# Designing a minibinder against a bS18 alanine N-acetyltransferase

The surface covered by the binder spans several β-strands, their neighbouring loops and parts of two helices, and it mixes hydrophobic side chains with charged ones. It belongs to the [ribosomal protein bS18]-alanine N-acetyltransferase of Secundilactobacillus. No binder described here has been made or assayed, and all structures and binding effects are computed predictions.

Target sequence: MAAELTFQLLTVEEKRQNQLPKQIYQIADAAYPAGSPWKVQAFRSELNRPDSQYLVARQGKQLVGFLAATQVLDQVDITNVAVLPNVQRQHVGTQLFQTWFATLEQGNQVFLEVRQSNQKAIGLYQSLGFARIGERKNYYRDPEEDAILMMKQV

Starting binder, 70 residues: MDRREEVRELIREFFPEEDREELWRIFEEHEPKDRSEEFIRAIRSKGFSPEQIWLFRHMRRVLRGLPPAA

This is the structural model for those sequences.
Amino acid sequence: MAAELTFQLLTVEEKRQNQLPKQIYQIADAAYPAGSPWKVQAFRSELNRPDSQYLVARQGKQLVGFLAATQVLDQVDITNVAVLPNVQRQHVGTQLFQTWFATLEQGNQVFLEVRQSNQKAIGLYQSLGFARIGERKNYYRDPEEDAILMMKQV
Amino acid sequence: MDRREEVRELIREFFPEEDREELWRIFEEHEPKDRSEEFIRAIRSKGFSPEQIWLFRHMRRVLRGLPPAA
């Protein structure tokens, strides 16, 4: 049987698995041009928070992508989205977002930031219903760059 | 501390002067205990912009010593 893409919002117990922070780090490290923006311990810290949400994509048993967010009331902040290069042509990023939106309640506000230069990601986010709401100077490092702030009303 | 000063500067930069002391008290009393809900309620009752509401995410990351979101 060919390995099928599956998507899962992790439970509290699954978020606490000891090996998961390293697996998430490895996906981010492979997905971002400059490597992972967060170290393993930062991912471990976020995974251990009750307000964090991790939606994972698997091909068979292998983790191939994830979307991470935190939620307080109706305010949802995306912190990381990463997909392994070898499955990016399968629209895994779009499917992560669409599957995740289906888990949110109407009225939730979803926030993200993105490098000003990342026009492809900005275009994708606009197609998913995000709109620009502002900017933050010098938000990113290595290289230093402004962020575009975006929000979606669910 | 540098992290706490950064948060005070963000509050000063993005929020009206008449609200800053209240927002700082709520933040200072509750953010070490991760009571972000009270802060969000306070800023929403004032009718702040979406960018001002987003600031909560940034302030939490600053206090935790986390890098910028990717």

The starting design has no reliably modelled binding position. Each variant is built from the incumbent, the best design so far, and compared with it. All changes are in the binder.

## The central strands and flanking loops

Changing tryptophan 54 to histidine, in helix 4, and alanine 70 to asparagine, at the C-terminus, is predicted to strengthen binding. The binder now settles on a site. His54 hydrogen-bonds to target Asp77 and Glu113 and lies against Phe111 and Leu149, while Asn70 meets target Tyr32 and hydrogen-bonds to Arg115. Both add polar contacts, but their contributions cannot be separated. This variant becomes the incumbent.

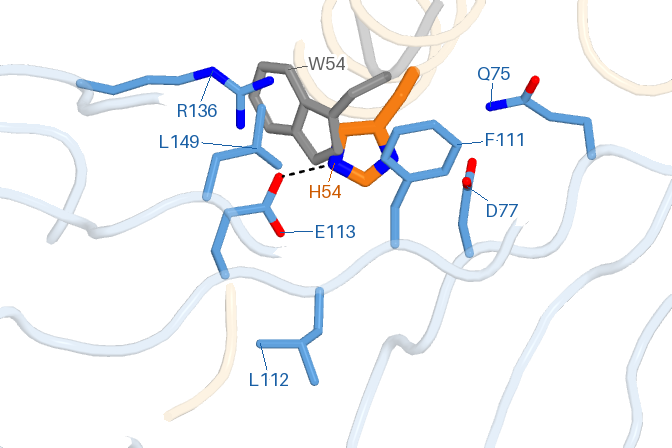
Tryptophan 54 to histidine, with the old side chain in gray, the new one in orange, and target residues including Asp77, Phe111 and Glu113 in blue. Only one of the repeated predictions is pictured each time, with dashes for its possible hydrogen bonds; the text follows the consensus of the predictions, so the two can differ.

With arginine 44 to lysine in helix 3 and glutamate 51 to arginine in helix 4, predicted affinity is lower. In the incumbent, Arg44 forms a salt bridge with target Asp74, and Glu51 rests on target Leu149. The variant cannot be placed reliably. Lysine preserves the charge, so the reversal at 51 is the likelier cause.

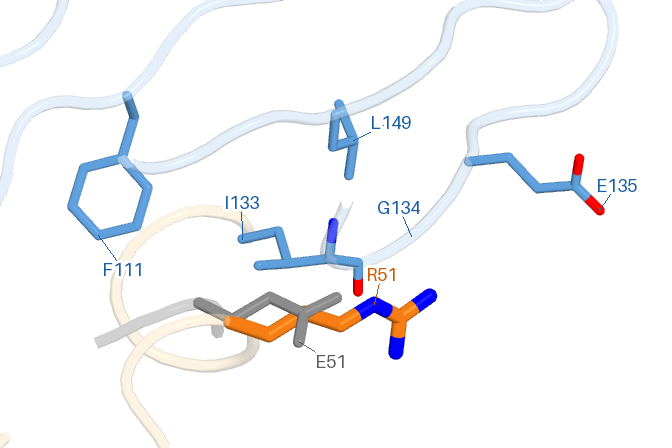
Glutamate 51 to arginine, near target Ile133, Glu135 and Leu149.

Isoleucine 40 to methionine in helix 3, paired with proline 68 to phenylalanine in the C-terminal loop, is predicted to destabilize the complex. Ile40 ordinarily contacts target Val72 and Leu73, and Pro68 contacts target Tyr139 and Tyr140. Both replacements are more flexible, which may explain why the binding position becomes uncertain.

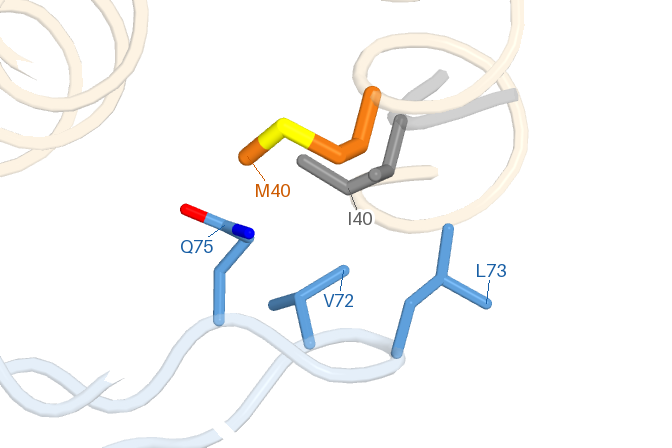
Isoleucine 40 to methionine, beside target Val72, Leu73 and Gln75.

Predicted binding is much weaker after arginine 41 to threonine and arginine 44 to isoleucine, both in helix 3. The arginines supply a contact with target Leu73 and the salt bridge to Asp74, respectively. Short, neutral side chains probably replace neither, and no dependable complex emerges.

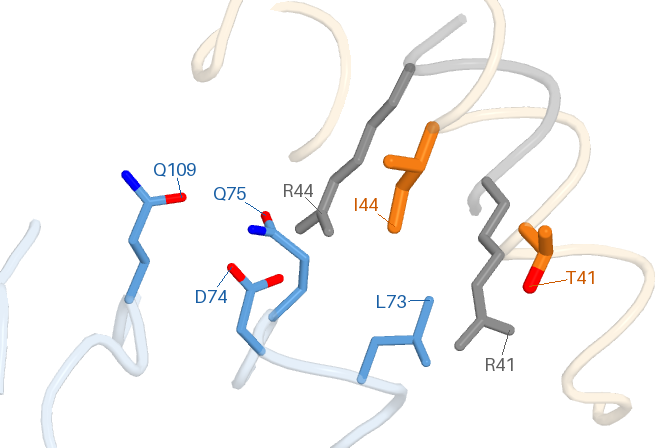
Arginine 44 to isoleucine and arginine 41 to threonine, near target Leu73 and Asp74.

## Helices 1 and 4 and the C-terminal loop

Glutamate 6 to arginine in helix 1, together with histidine 58 to threonine in helix 4, is predicted to be advantageous. Glu6 has no consistent partner, whereas the longer Arg6 hydrogen-bonds to the backbone of target Asn138. Thr58 sits against target Tyr139, which histidine only grazes. These gains, with a new hydrogen bond from the binder's Pro50 backbone to target Gln75, apparently outweigh losses elsewhere. Both changes are carried forward.

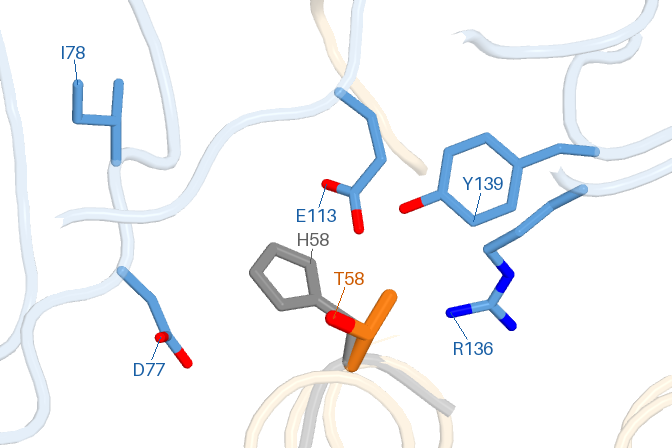
Histidine 58 to threonine, with target Glu113, Arg136 and Tyr139.

The combination of arginine 6 to tyrosine, glutamate 51 to arginine, histidine 54 to tryptophan and asparagine 70 to proline is predicted to be severely damaging. It alters residues that hydrogen-bond to target Asn138, Asp77, Glu113 and Tyr140, and again reverses the charge beside target Leu149. No reliable placement remains, and no single change can be blamed.

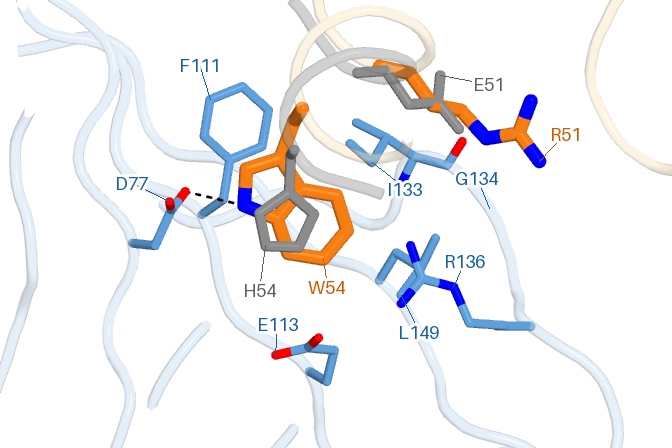
Histidine 54 to tryptophan and glutamate 51 to arginine, with target Asp77, Glu113 and Leu149.

Predicted affinity is far lower with glutamate 37 to leucine in helix 3, arginine 64 to glutamate in helix 4, and leucine 66 to glutamate and alanine 69 to isoleucine in the loop. In the incumbent, Glu37 contacts target Leu73, Ala69 contacts target Tyr32 and Pro37, and Leu66 contacts target Trp38, Ala42 and Glu46, which Arg64 also brushes. The variant has no settled position, plausibly because two new carboxylates would face target Glu46.

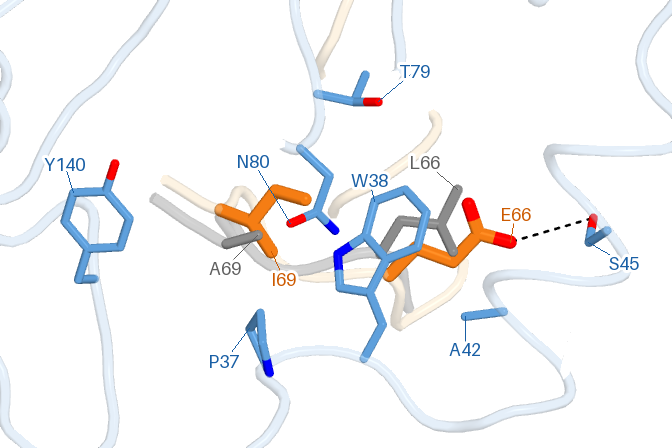
Alanine 69 to isoleucine and leucine 66 to glutamate, near target Pro37, Trp38 and Ala42.

Within helix 4, histidine 54 to phenylalanine, leucine 55 to valine, arginine 57 to phenylalanine and leucine 63 to tyrosine are together predicted to stabilize the complex. Phe54 gives up the histidine's hydrogen bonds and lies against target Phe111, Leu112, Glu113 and Leu149. Phe57 trades a hydrogen bond to target Thr70 and a salt bridge to Asp77 for contact with Val72, Gln75, Val76 and Asp77. Val55 loosens contact with target Arg136, and position 63 still has no regular partner. Covering the strands with aromatic rings probably repays the lost polar bonds. All four changes enter the incumbent.

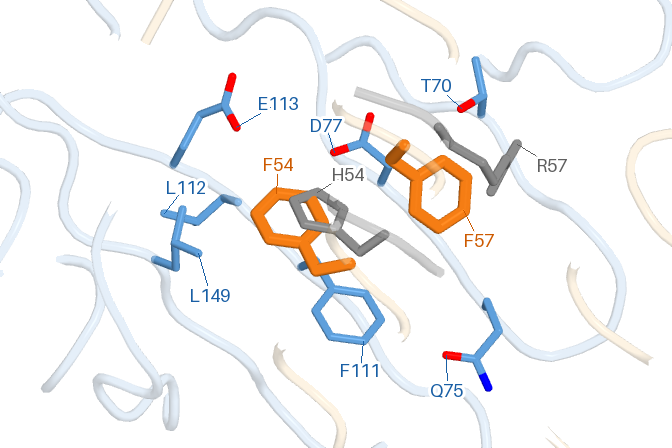
Histidine 54 to phenylalanine and arginine 57 to phenylalanine, with target Gln75, Asp77, Phe111 and Leu149.

## The Leu73–Asp74 turn and the Arg136 edge

Glutamate 37 to alanine in helix 3 and methionine 59 to asparagine in helix 4 are predicted to weaken binding greatly. The binder's position becomes uncertain. Alanine may be too short to reach target Leu73 as Glu37 does. Met59 has no steady contact with the target, so any effect there may come through the binder's own fold.

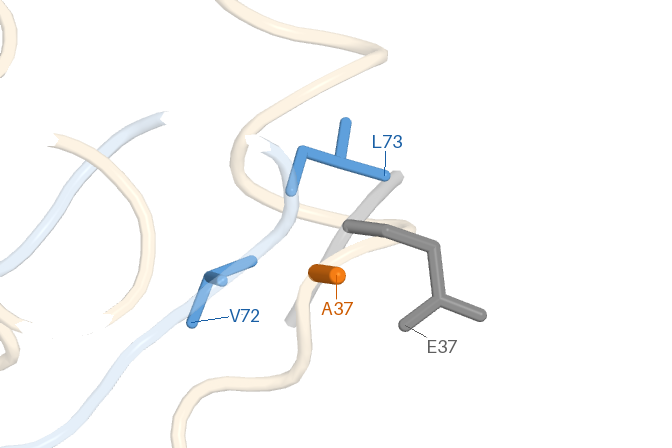
Glutamate 37 to alanine near target Val72 and Leu73, with the variant laid onto the earlier design's pose.

Arginine 44 to lysine, this time with valine 55 to isoleucine, is predicted to be tolerated, with essentially no change in binding. Lys44 keeps the salt bridge to target Asp74, and Ile55, like valine, only skims target Arg136. Either positive side chain therefore seems adequate at 44. The incumbent stays.

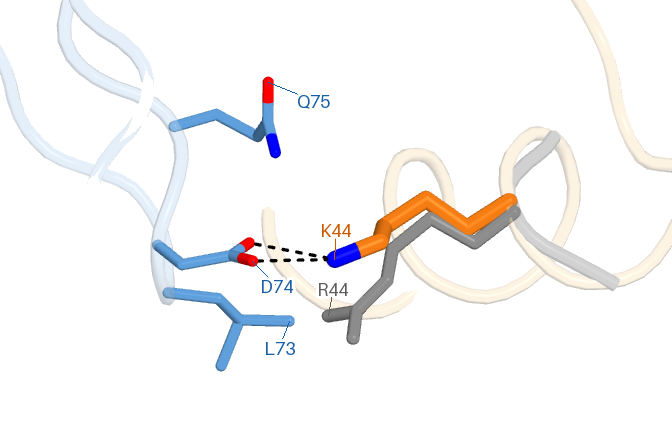
Arginine 44 to lysine, beside target Leu73, Asp74 and Gln75.

For phenylalanine 14 to leucine in helix 1 and proline 67 to aspartate in the loop, predicted binding is weaker. Leu14 retains little of the ring's contact with target Arg136. Asp67 keeps the backbone hydrogen bond to target Trp38 but leans on Pro37 instead of the tryptophan. Reduced nonpolar contact may outweigh hydrogen bonds gained elsewhere.

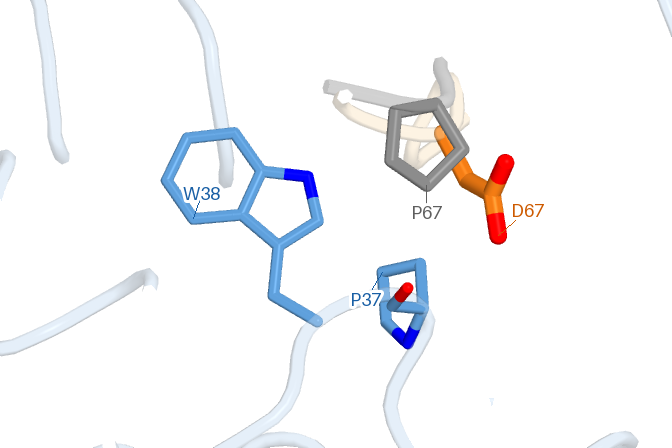
Proline 67 to aspartate, beside target Pro37 and Trp38.

## The strand surface and the loop tip

Isoleucine 53 to leucine in helix 4, with asparagine 70 to isoleucine, is predicted to be damaging. Leu53 keeps contact with target Gln75 but loses Phe111. Ile70 lies against target Ile78, Thr79 and Val81, without Asn70's hydrogen bonds to Glu113 and Tyr140. The new contacts apparently fail to compensate.

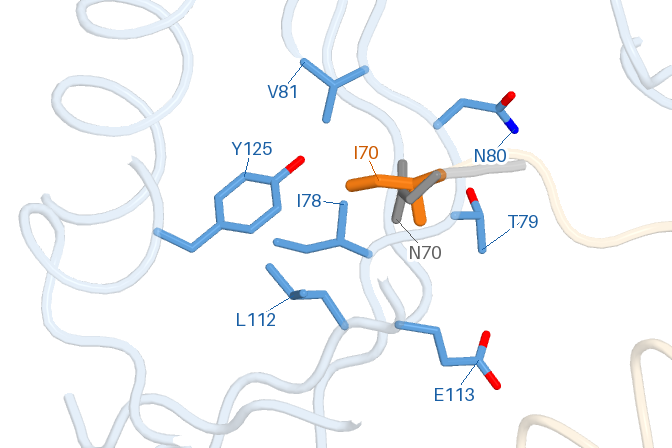
Asparagine 70 to isoleucine, among target Ile78, Thr79, Val81 and Glu113.

Changing proline 50 to tyrosine and phenylalanine 57 to methionine, both in helix 4, is predicted to destabilize the complex substantially. Tyr50 keeps the proline's contacts with target Phe111 and Met151 and adds a hydrogen bond to Gln109. Met57, however, loses target Val72 and Val76, and binder residues 40 and 53 also shed contacts. A flexible chain may cover this surface less well than a ring.

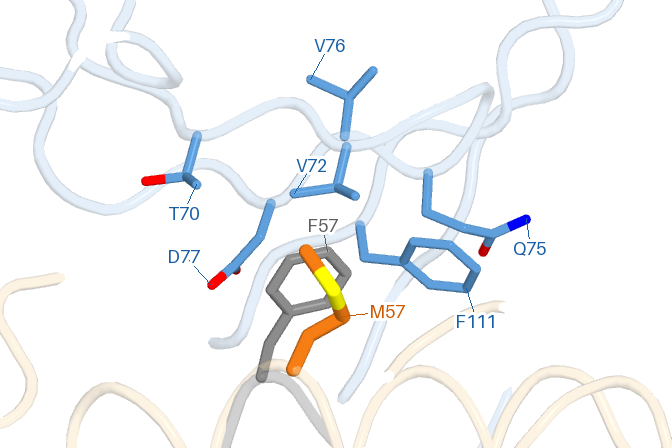
Phenylalanine 57 to methionine, with target Val72, Gln75, Val76 and Asp77.

Predicted affinity is much lower for glutamate 37 to tyrosine, isoleucine 40 to phenylalanine, leucine 66 to tyrosine and alanine 69 to leucine. Tyr37 still meets target Leu73, but Phe40 loses Leu73 and Gln75, and Tyr66 exchanges Trp38 for Ala42. Leu69 leaves target Pro37 and Asn80 and only grazes Tyr140. Larger side chains thus fit less closely, suggesting limited room.

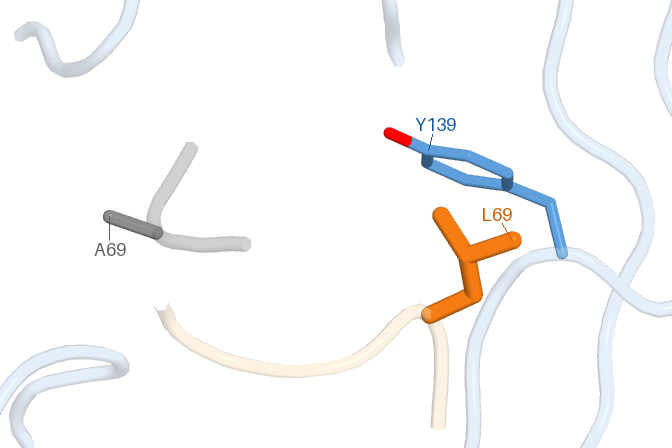
Alanine 69 to leucine near target Tyr139, with the old binder laid onto the new pose.

Serine 36 to glycine in helix 3 and asparagine 70 to proline leave predicted binding about the same. Gly36 loses most of the serine's contact with target Val72. Pro70 gives up hydrogen bonds to target Glu113 and Tyr140 but rests on Tyr32 and Pro37, which may compensate. Neither change is kept.

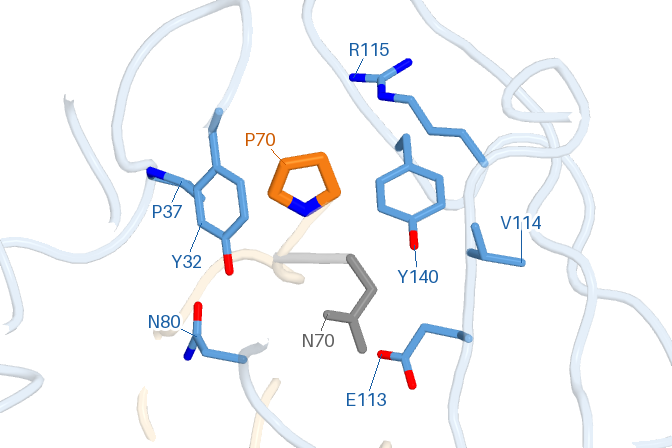
Asparagine 70 to proline, with target Tyr32, Pro37, Glu113 and Tyr140.

## Charged residues around the strands

In helix 4, glutamate 51 to glutamine and arginine 60 to asparagine are predicted to weaken binding. In this incumbent, Glu51 pairs with target Arg136, and Arg60 pairs with target Asp51 despite lying near Arg49. Gln51 only brushes target Ile133 and Gly134, and Asn60 has no steady partner. Losing both salt bridges is the likely cost.

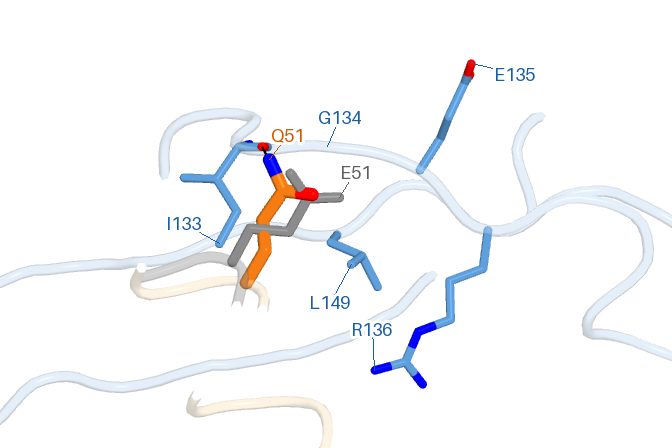
Glutamate 51 to glutamine, near target Ile133, Gly134 and Arg136.

With phenylalanine 14 to valine and phenylalanine 54 to arginine, predicted binding is weaker. Val14 no longer reaches target Arg136. Arg54 forms salt bridges with target Asp77 and Glu113 and still touches Phe111 and Leu149, but it loses Leu112, and binder residues 40, 50 and 53 lose contacts too. The charge pairs may not repay the looser fit.

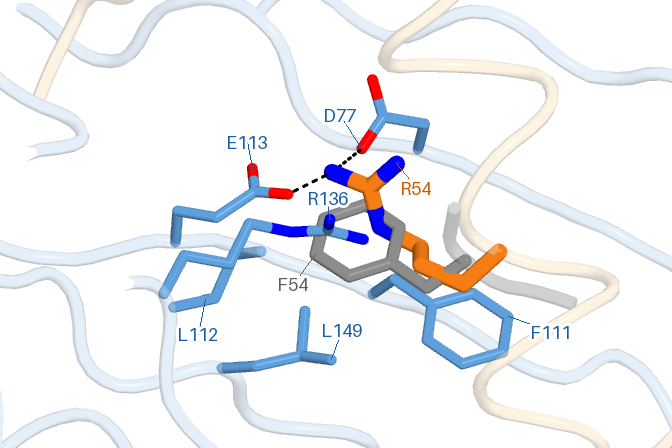
Phenylalanine 54 to arginine, with target Asp77, Phe111, Glu113 and Leu149.

Predicted affinity is higher after leucine 10 to glutamate in helix 1 and isoleucine 40 to leucine. Leu10 has no regular partner, whereas Glu10 forms a salt bridge with target Arg136, whose contact with binder Phe14 lapses. Leu40 keeps the isoleucine's contacts with target Val72, Leu73 and Gln75. The new charge pair is the likelier source of the gain, although it is not tested alone. This variant becomes the incumbent.

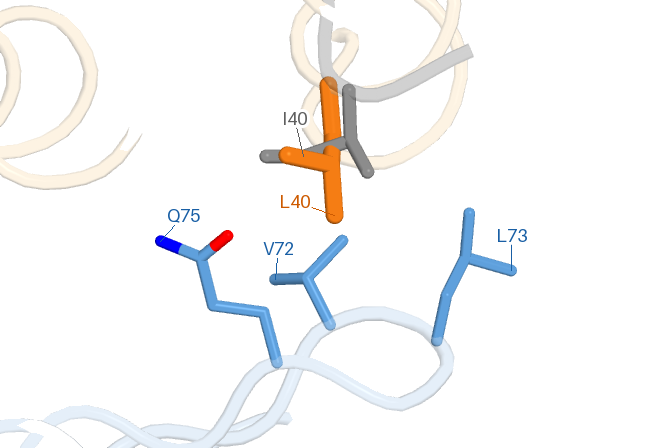
Isoleucine 40 to leucine, beside target Val72, Leu73 and Gln75.

Arginine 44 to methionine, glutamate 51 to isoleucine, leucine 66 to tryptophan and alanine 69 to leucine are predicted to be highly damaging. Met44 touches target Leu73 but cannot pair with Asp74, and Ile51 adds contact with target Ile133. Trp66 keeps target Trp38 but loses Glu46, while Leu69 moves from target Tyr32 and Pro37 to Ile78, Thr79 and Asn80. Binder Arg60 also loses its salt bridge. Extra hydrophobic contact seems a poor exchange for these charge pairs and the loop's original fit.

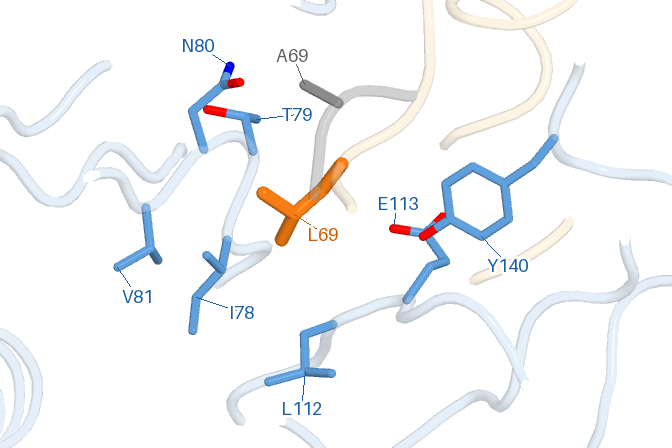
Alanine 69 to leucine, among target Ile78, Thr79, Asn80 and Tyr140.

## What the target wants

The best design is the incumbent carrying Glu10 and Leu40. Its modelled interface is confident, and its predicted binding is far stronger than that of the start.

Final binder: MDRRERVREEIREFFPEEDREELWRIFEEHEPKDRSEEFLRAIRSKGFSPEQIFVFFTMRRVYRGLPPAN

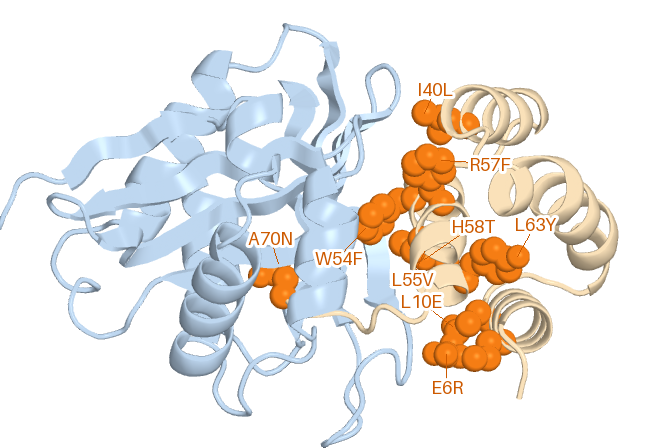
The final complex, with the target in pale blue, the binder in pale orange and side chains that differ from the start as orange spheres.

Most changes come in groups, so preferences at single positions are inferences. At the centre, the predictions favor aromatic rings, with binder Phe54 on target Phe111, Leu112 and Leu149 and binder Phe57 on target Val72. They favor a branched aliphatic residue at 40 against target Val72 and Leu73, with the long side chains of binder Glu37 and Arg41 also covering Leu73.

Around this centre, they favor complementary charge. Binder Glu10 pairs with target Arg136, arginine or lysine at 44 with target Asp74, and binder Asp34 with target Arg49. Binder arginines 60, 61 and 64 pair with target Asp51, Glu113 and Glu46, respectively. Glutamate is preferred at 51, and binder Thr58 adds a hydrogen bond to target Arg136.

In the C-terminal loop, the predictions favor the compact Leu66, Pro67, Pro68 and Ala69 against target Tyr32, Pro37, Trp38, Tyr139 and Tyr140. Binder Asn70 hydrogen-bonds to target Glu113, Tyr125 and Tyr140, although proline appears tolerated there.

The predictions disfavor variants that remove the positive charge at 44 or 60, neutralize or reverse the charge at 51, replace the rings at 54 or 57 with flexible chains, or add bulk at 66, 68 or 69.